# Exploring a minibinder for a Segatella salivae HTH domain protein

The target is the transposase IS30-like HTH domain-containing protein from Segatella salivae, possibly just one domain of it.

Target sequence: MISEQQEKNIVSLYKEQRYSIADIMRKTNVGSAQTIYKVLEKHGVRRQRRSKQIRKISVCLDEKTDEILRAIKPRNISDFVCNLIKKCAVV

Starting minibinder: MSSRRRFAVIIEYDPDEEISEEGLARAAARVASIASVRIRKNPERLELEVDLDLSNVRGSPLELIARAIAKGIYVARRLGLIS

This is the structural model for those sequences.
Amino acid sequence: MISEQQEKNIVSLYKEQRYSIADIMRKTNVGSAQTIYKVLEKHGVRRQRRSKQIRKISVCLDEKTDEILRAIKPRNISDFVCNLIKKCAVV
Amino acid sequence: MSSRRRFAVIIEYDPDEEISEEGLARAAARVASIASVRIRKNPERLELEVDLDLSNVRGSPLELIARAIAKGIYVARRLGLIS
């Protein structure tokens, strides 16, 4: 359960379009991204995908791990890996 | 040989579909004994070196690989190197 002040802060921070959902969670002391989305929906704030600063991280894998990933022959290995991470870290 | 071959994968990470820190911590815990992560700072980018022991794979190696990379992201966040 979150306070009305937390809800106002969530909406305000989101509308600035400078902060990730994770940043907003930290700044408002909210433990779940789902809570952020529910608050945004409750206040009629549409999510806009163009808030984005896509970050790039170089991940250096050992040979065996790299072979396994590349054997799948994904069309875009970055998208494939990111989707796997999202699945494993959310659930 | 003492040198190990490493292969870079550039990961494009979308903040709007952000992975929670709690989710990253859970993923990291699930591979804590088989995955080691080193962070190399470089003026141009953050580099995560991930070693994963897959010798005793009991399920899909893809989930273990994803958790190992998630561990790297988690550690980098804890050190304040990324958001």

Every structure here is a computer model, and every binding effect is predicted from those models rather than measured.

## Glu22→Gln/Val50→Ala/Glu63→Gln

Problem: The binder's Val50 sits in a strand, hydrogen-bonding backbone to backbone with target Cys60. Its helical Glu22 and Glu63 make no consistent contact. Is this mutant predicted to be weaker or stronger?

Solution: Much weaker, with no reliable placement on the target. Alanine favors strands less than valine and may loosen the pairing, though the glutamines could share the blame.

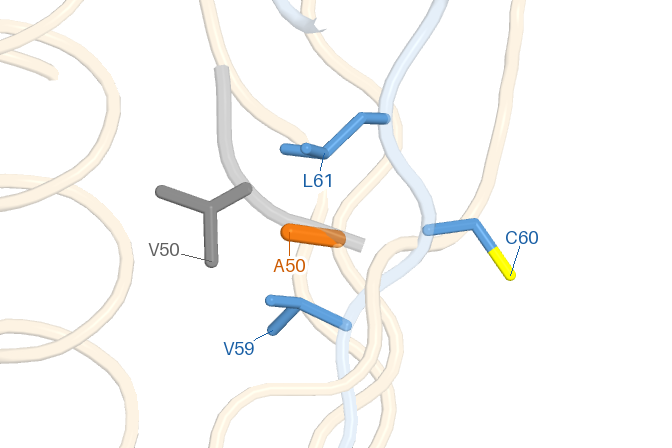
Val50→Ala beside target Val59, Cys60 and Leu61, with the old side chain gray, the new one orange and target residues blue. Throughout, dashed lines are the polar contacts of just the one model drawn; a bond that most other predictions lack is treated as absent in the text.

## Glu12→Lys/Leu24→Phe/Leu46→Met

Problem: The binder's strand residue Glu12 rests against target Ile54 and Lys56 and makes a backbone hydrogen bond to Ser78. Helical Leu24 grazes target Ala89, and loop residue Leu46 pairs backbones with target Ser58. Does the mutant hold on more firmly in the model than the incumbent, our best design so far?

Solution: No, less firmly, and its position is uncertain. Placing a lysine beside target Lys56 may cause repulsion, but that substitution is not tested alone.

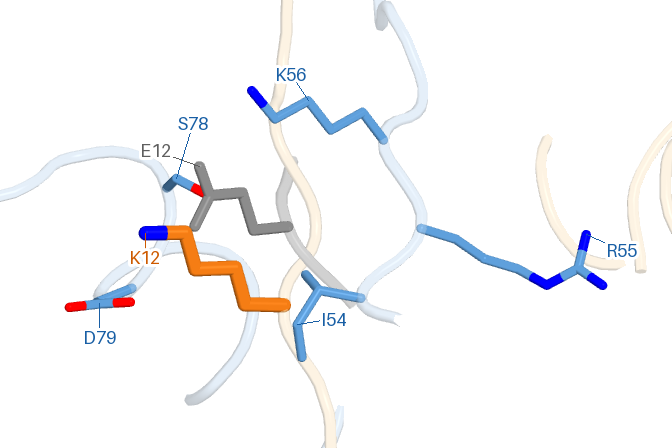
Glu12→Lys overlaid on the earlier pose, near target Ile54, Lys56 and Ser78.

## Arg5→His

Problem: Arg5, in a binder loop, only brushes target Leu61, Asp62 and Glu63. Is histidine here predicted to be deleterious?

Solution: Yes, deleterious, and the model finds no convincing arrangement. Such light contacts explain little, although arginine's positive charge may suit this acidic patch.

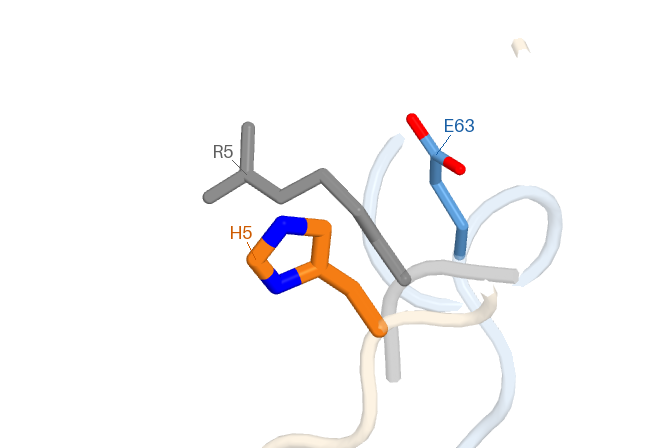
Arg5→His near target Glu63.

## Tyr13→Phe/Asp16→Asn/Glu47→Leu

Problem: The binder's strand residue Tyr13 pairs backbones with target Arg55 and leans against it. Loop residue Asp16 skims target Ile21, Tyr37 and Gln48, while strand residue Glu47 skims target Ser58. Do these substitutions cost any predicted binding?

Solution: Yes, binding is lost, and the docking is unresolved. Removing a hydroxyl and negative charges may be unhelpful near such a basic stretch of target.

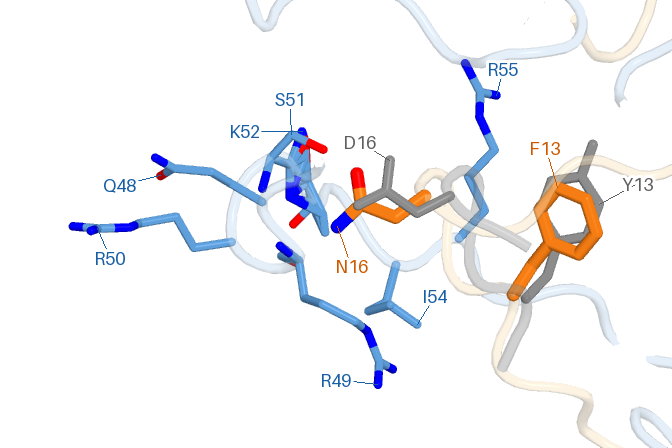
Asp16→Asn and Tyr13→Phe overlaid on the earlier pose, near target Gln48, Arg49, Arg50 and Arg55.

## Leu62→Lys/Glu63→Thr/Ile65→Ala

Problem: On the binder's second helix, Leu62 meets target Ile72, and Ile65 nestles against target Thr65, Ile68 and Leu69. The binder's Glu63 has no lasting partner. Weaker or stronger in the model?

Solution: Far weaker, with no dependable pose. Adding charge and removing bulk probably spoils the hydrophobic fit between the helices.

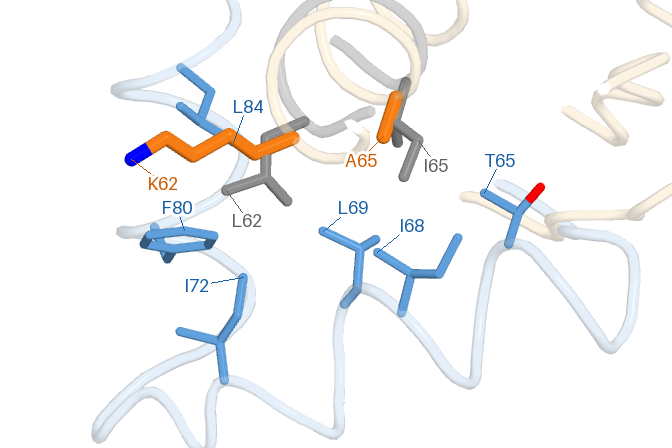
Leu62→Lys and Ile65→Ala overlaid on the earlier pose, facing target Thr65, Ile68, Leu69 and Ile72.

## Leu46→Lys/Asp51→Ser

Problem: The binder's Leu46 shares a backbone hydrogen bond with target Ser58, and its strand residue Asp51 lies near the like-charged target Asp62. Is the mutant expected to grip more firmly than the incumbent?

Solution: No, much less firmly, and it cannot be docked with confidence. Any relief from removing the aspartate may be outweighed by putting lysine near target Arg55 and Lys56.

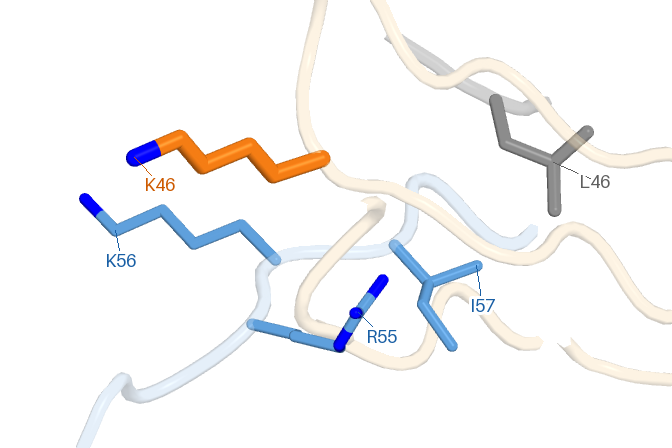
Leu46→Lys overlaid on the earlier pose, beside target Arg55, Lys56 and Ile57.

## Phe7→Pro

Problem: Phe7, in the loop before the binder's first strand, pairs backbones with target Leu61 and lies against Glu63 and Asp66. Does proline harm computed binding?

Solution: No, it is advantageous, and this mutant becomes the incumbent. Pro7 only grazes target Asp66 and Arg70, but the binder's Arg6 gains a salt bridge to target Glu63, and its Ala8 meets target Ser58. Proline may stiffen the loop helpfully while removing an aromatic ring from acidic surroundings.

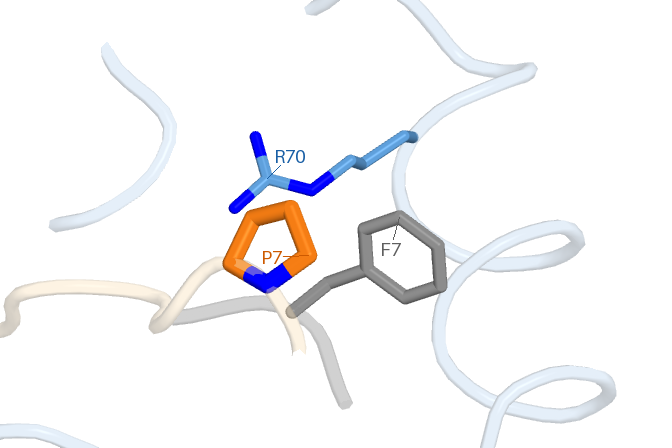
Phe7→Pro near target Arg70, with the old binder overlaid on the new pose.

## Leu54→Asp

Problem: Leu54, in a binder loop, lightly touches target Thr65 and Ile68. Does aspartate cost anything in modelled binding?

Solution: Yes, a great deal. Asp54 forms a salt bridge with target Lys64, while the binder's Arg6 loses its bridge to target Glu63. An exposed ion pair may be poor compensation for a leucine that could support the binder's own packing.

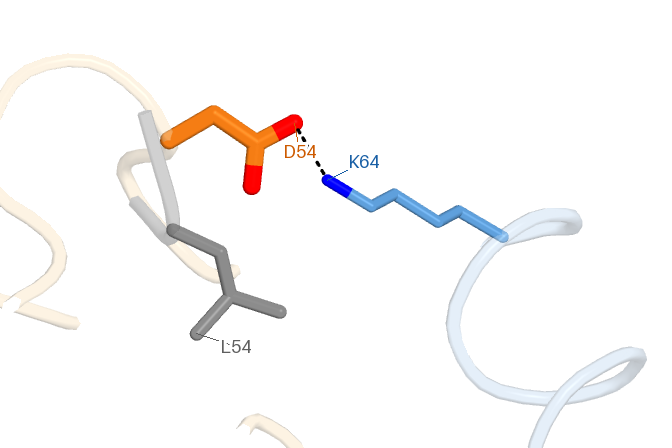
Leu54→Asp beside target Lys64, with the old binder overlaid on the new pose.

## Ile11→Lys/Ala66→Glu

Problem: The binder's strand residue Ile11 pairs backbones with target Ile57 and presses on Val59 and Val81. Its helical Ala66 fits against target Leu84 and Ile85. Is the prediction weaker or stronger?

Solution: Much weaker, and no trustworthy complex emerges. Both substitutions put charge among hydrophobic side chains, where shedding water is likely to be costly.

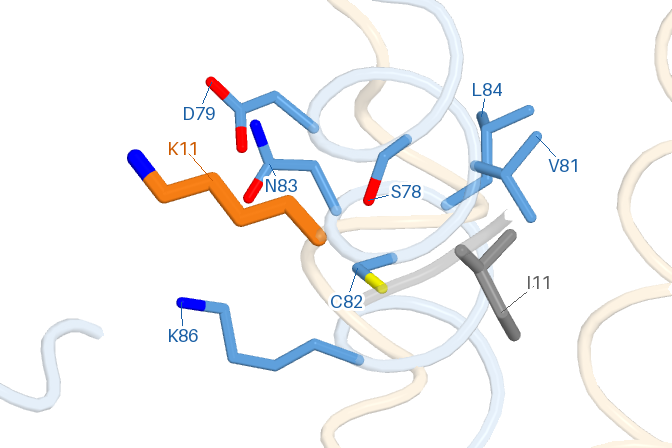
Ile11→Lys overlaid on the earlier pose, near target Ser78, Val81 and Cys82.

## Ile65→Val

Problem: The binder's helical Ile65 now contacts target Thr65 and Ile68. Does the shorter valine give a firmer predicted hold?

Solution: No, a looser one. Val65 keeps target Thr65 but loses Ile68, suggesting that it falls short of the opposing helix. The salt bridge from binder Arg6 also disappears.

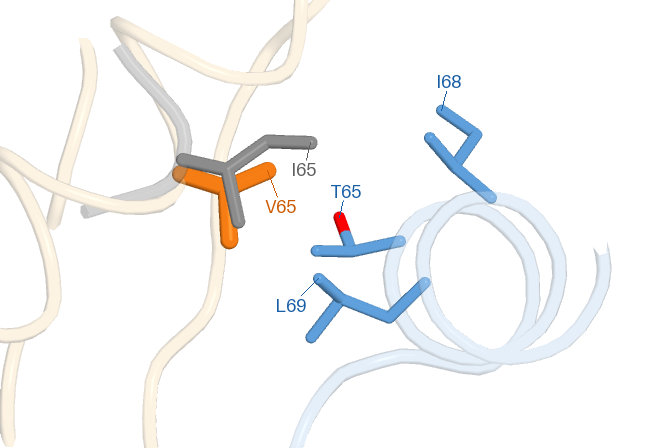
Ile65→Val facing target Thr65, Ile68 and Leu69.

## Ile65→Leu

Problem: Leucine matches the binder's Ile65 in size but branches farther from the backbone. Against target Thr65 and Ile68, is this swap deleterious in the model?

Solution: Yes, deleterious. Leu65 keeps target Thr65 and reaches Leu61, but it too loses Ile68, and the bridge from binder Arg6 goes again. Shape seems to matter here as well as size.

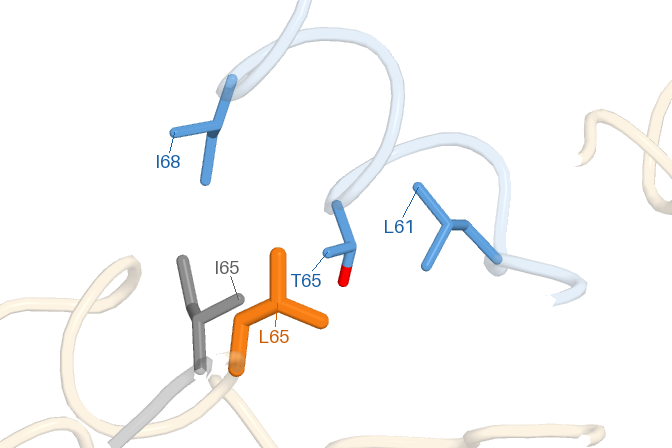
Ile65→Leu among target Leu61, Thr65 and Ile68.

## Glu12→Asp/Ile69→Phe

Problem: The binder's Glu12 touches target Ile54 and makes a backbone hydrogen bond to Ser78. Its Ile69, on the second helix, meets target Val59 and Ile85. Is there a predicted cost to binding?

Solution: No, binding gains, and both substitutions are carried forward. Asp12 keeps those contacts and adds a salt bridge to target Lys56. Phe69 extends its reach to target Leu61, Leu69 and Val81, plausibly filling a hydrophobic pocket. Either could drive the gain, which comes even though binder Arg6 loses its salt bridge.

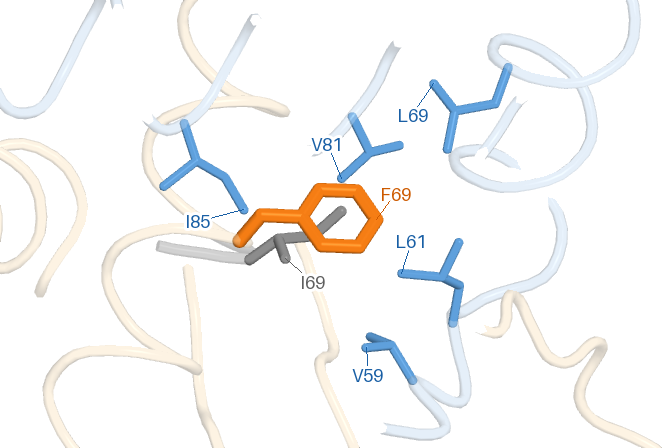
Ile69→Phe among target Val59, Leu61, Leu69, Val81 and Ile85, with the old binder overlaid on the new pose.

## Glu17→Asp/Glu47→Asp/Val50→Ile

Problem: The binder's loop residue Glu17 forms salt bridges with target Arg49 and Lys86, and its Glu47 rests on target Ser58. Its Val50 touches target Val59 and pairs backbones with Cys60 and Asp62. Does the mutant model as weaker or stronger?

Solution: Stronger, so it replaces the incumbent. Asp17 gives up target Arg49 but settles against Lys86, keeping that bridge, while Asp47 only skims target Ser58. Ile50 preserves the pairing and adds contact with target Leu61. A fuller hydrophobic core is a plausible reason, though the aspartates may contribute.

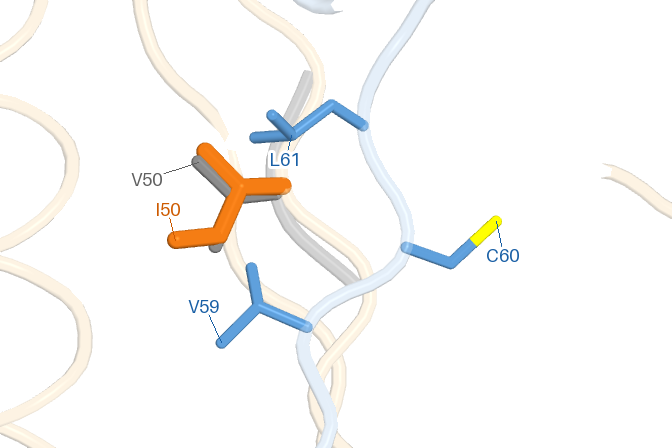
Val50→Ile beside target Val59, Cys60 and Leu61, with the old binder overlaid on the new pose.

## Pro15→Val/Leu62→Met

Problem: The binder's loop residue Pro15 brushes target Ser51 and Gln53, and its helical Leu62 lies against target Ile72. Is the mutant predicted to bind more firmly than the incumbent?

Solution: No, less firmly. Val15 grazes target Arg50 and Gln53, and Met62 adds target Phe80 and Leu84, while binder Glu22 loses contact with target Val91. The contacts leave the decline largely unexplained, though both substitutions add flexibility.

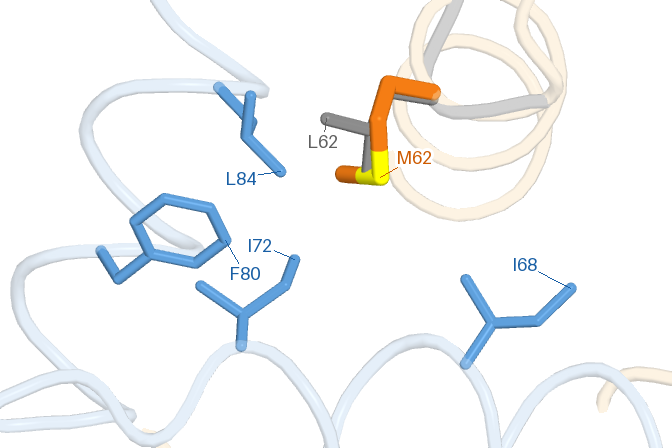
Leu62→Met near target Ile68, Ile72, Phe80 and Leu84, with the old binder overlaid on the new pose.

## Ile82→Thr

Problem: Ile82, in the binder's C-terminal loop, sits against target Ile57. Is threonine expected to be deleterious?

Solution: Yes, severely, leaving no well-defined pose. Threonine is similarly branched but smaller and polar, so this spot probably needs hydrophobic cover.

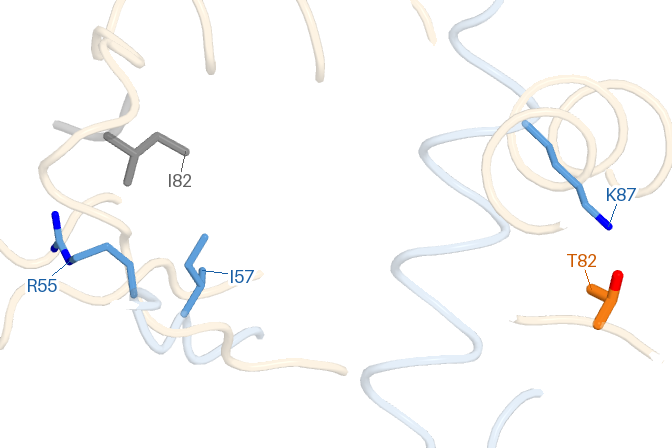
Ile82→Thr overlaid on the earlier pose, near target Arg55, Ile57 and Lys87.

## Tyr13→Met/Leu24→Tyr/Ile65→Leu

Problem: The binder's Tyr13 pairs backbones with target Arg55 and covers both Arg55 and Ile57. Its Leu24 meets target Ala89, and its Ile65 meets target Thr65, Ile68 and Leu69. Does the mutant cost any computed binding?

Solution: Yes, a lot, and its placement is unreliable. Ile65→Leu already hurts alone in an earlier design. Losing the ring at position 13 or crowding position 24 may compound that.

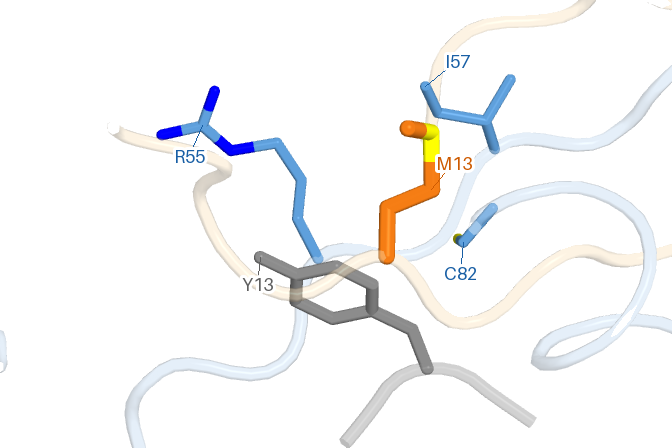
Tyr13→Met near target Arg55, Ile57 and Cys82.

## What this target wants

The best design carries Phe7→Pro/Glu12→Asp/Glu17→Asp/Glu47→Asp/Val50→Ile/Ile69→Phe. Its predicted binding is far better than the starting design's, and its interface is modelled with confidence.

Final minibinder: MSSRRRPAVIIDYDPDDEISEEGLARAAARVASIASVRIRKNPERLDLEIDLDLSNVRGSPLELIARAFAKGIYVARRLGLIS

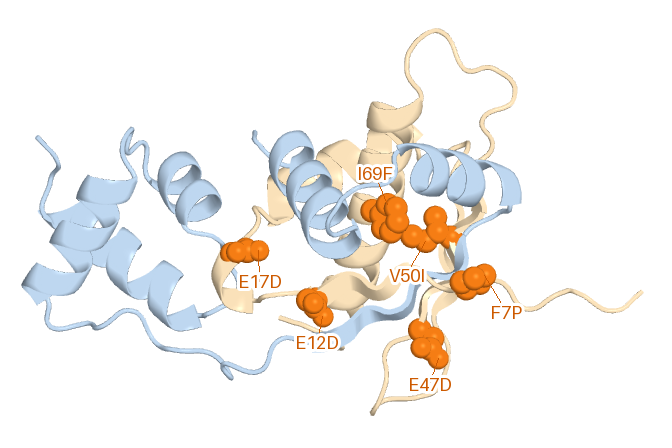
The final complex, with the target pale blue, the binder pale orange and side chains that differ from the start as orange spheres.

The predictions favor a binder that pairs backbones with the target's Arg55 to Asp62 stretch, using binder Val9, Ile11 and Tyr13 on one side and Leu46, Leu48 and Ile50 on the other. Around this sheet they favor well-fitted hydrophobic side chains: binder Phe69 in the pocket lined by target Val59, Leu61, Leu69, Val81 and Ile85, binder Ile65 against target Ile68, and binder Ile82 against target Ile57.

At the edges, the models favor proline at binder position 7, arginine at 5, leucine at 54, and aspartates at 12 and 17 facing target Lys56 and Lys86. The aspartates, Ile50 and Phe69 all arrive in combinations, so their individual worth is uncertain.

The predictions argue against charged or polar side chains on the hydrophobic face, lysines near the target's basic strand, and shortening or reshaping binder Ile65. They also caution that a new salt bridge or a wider spread of contacts can come with a poorer design.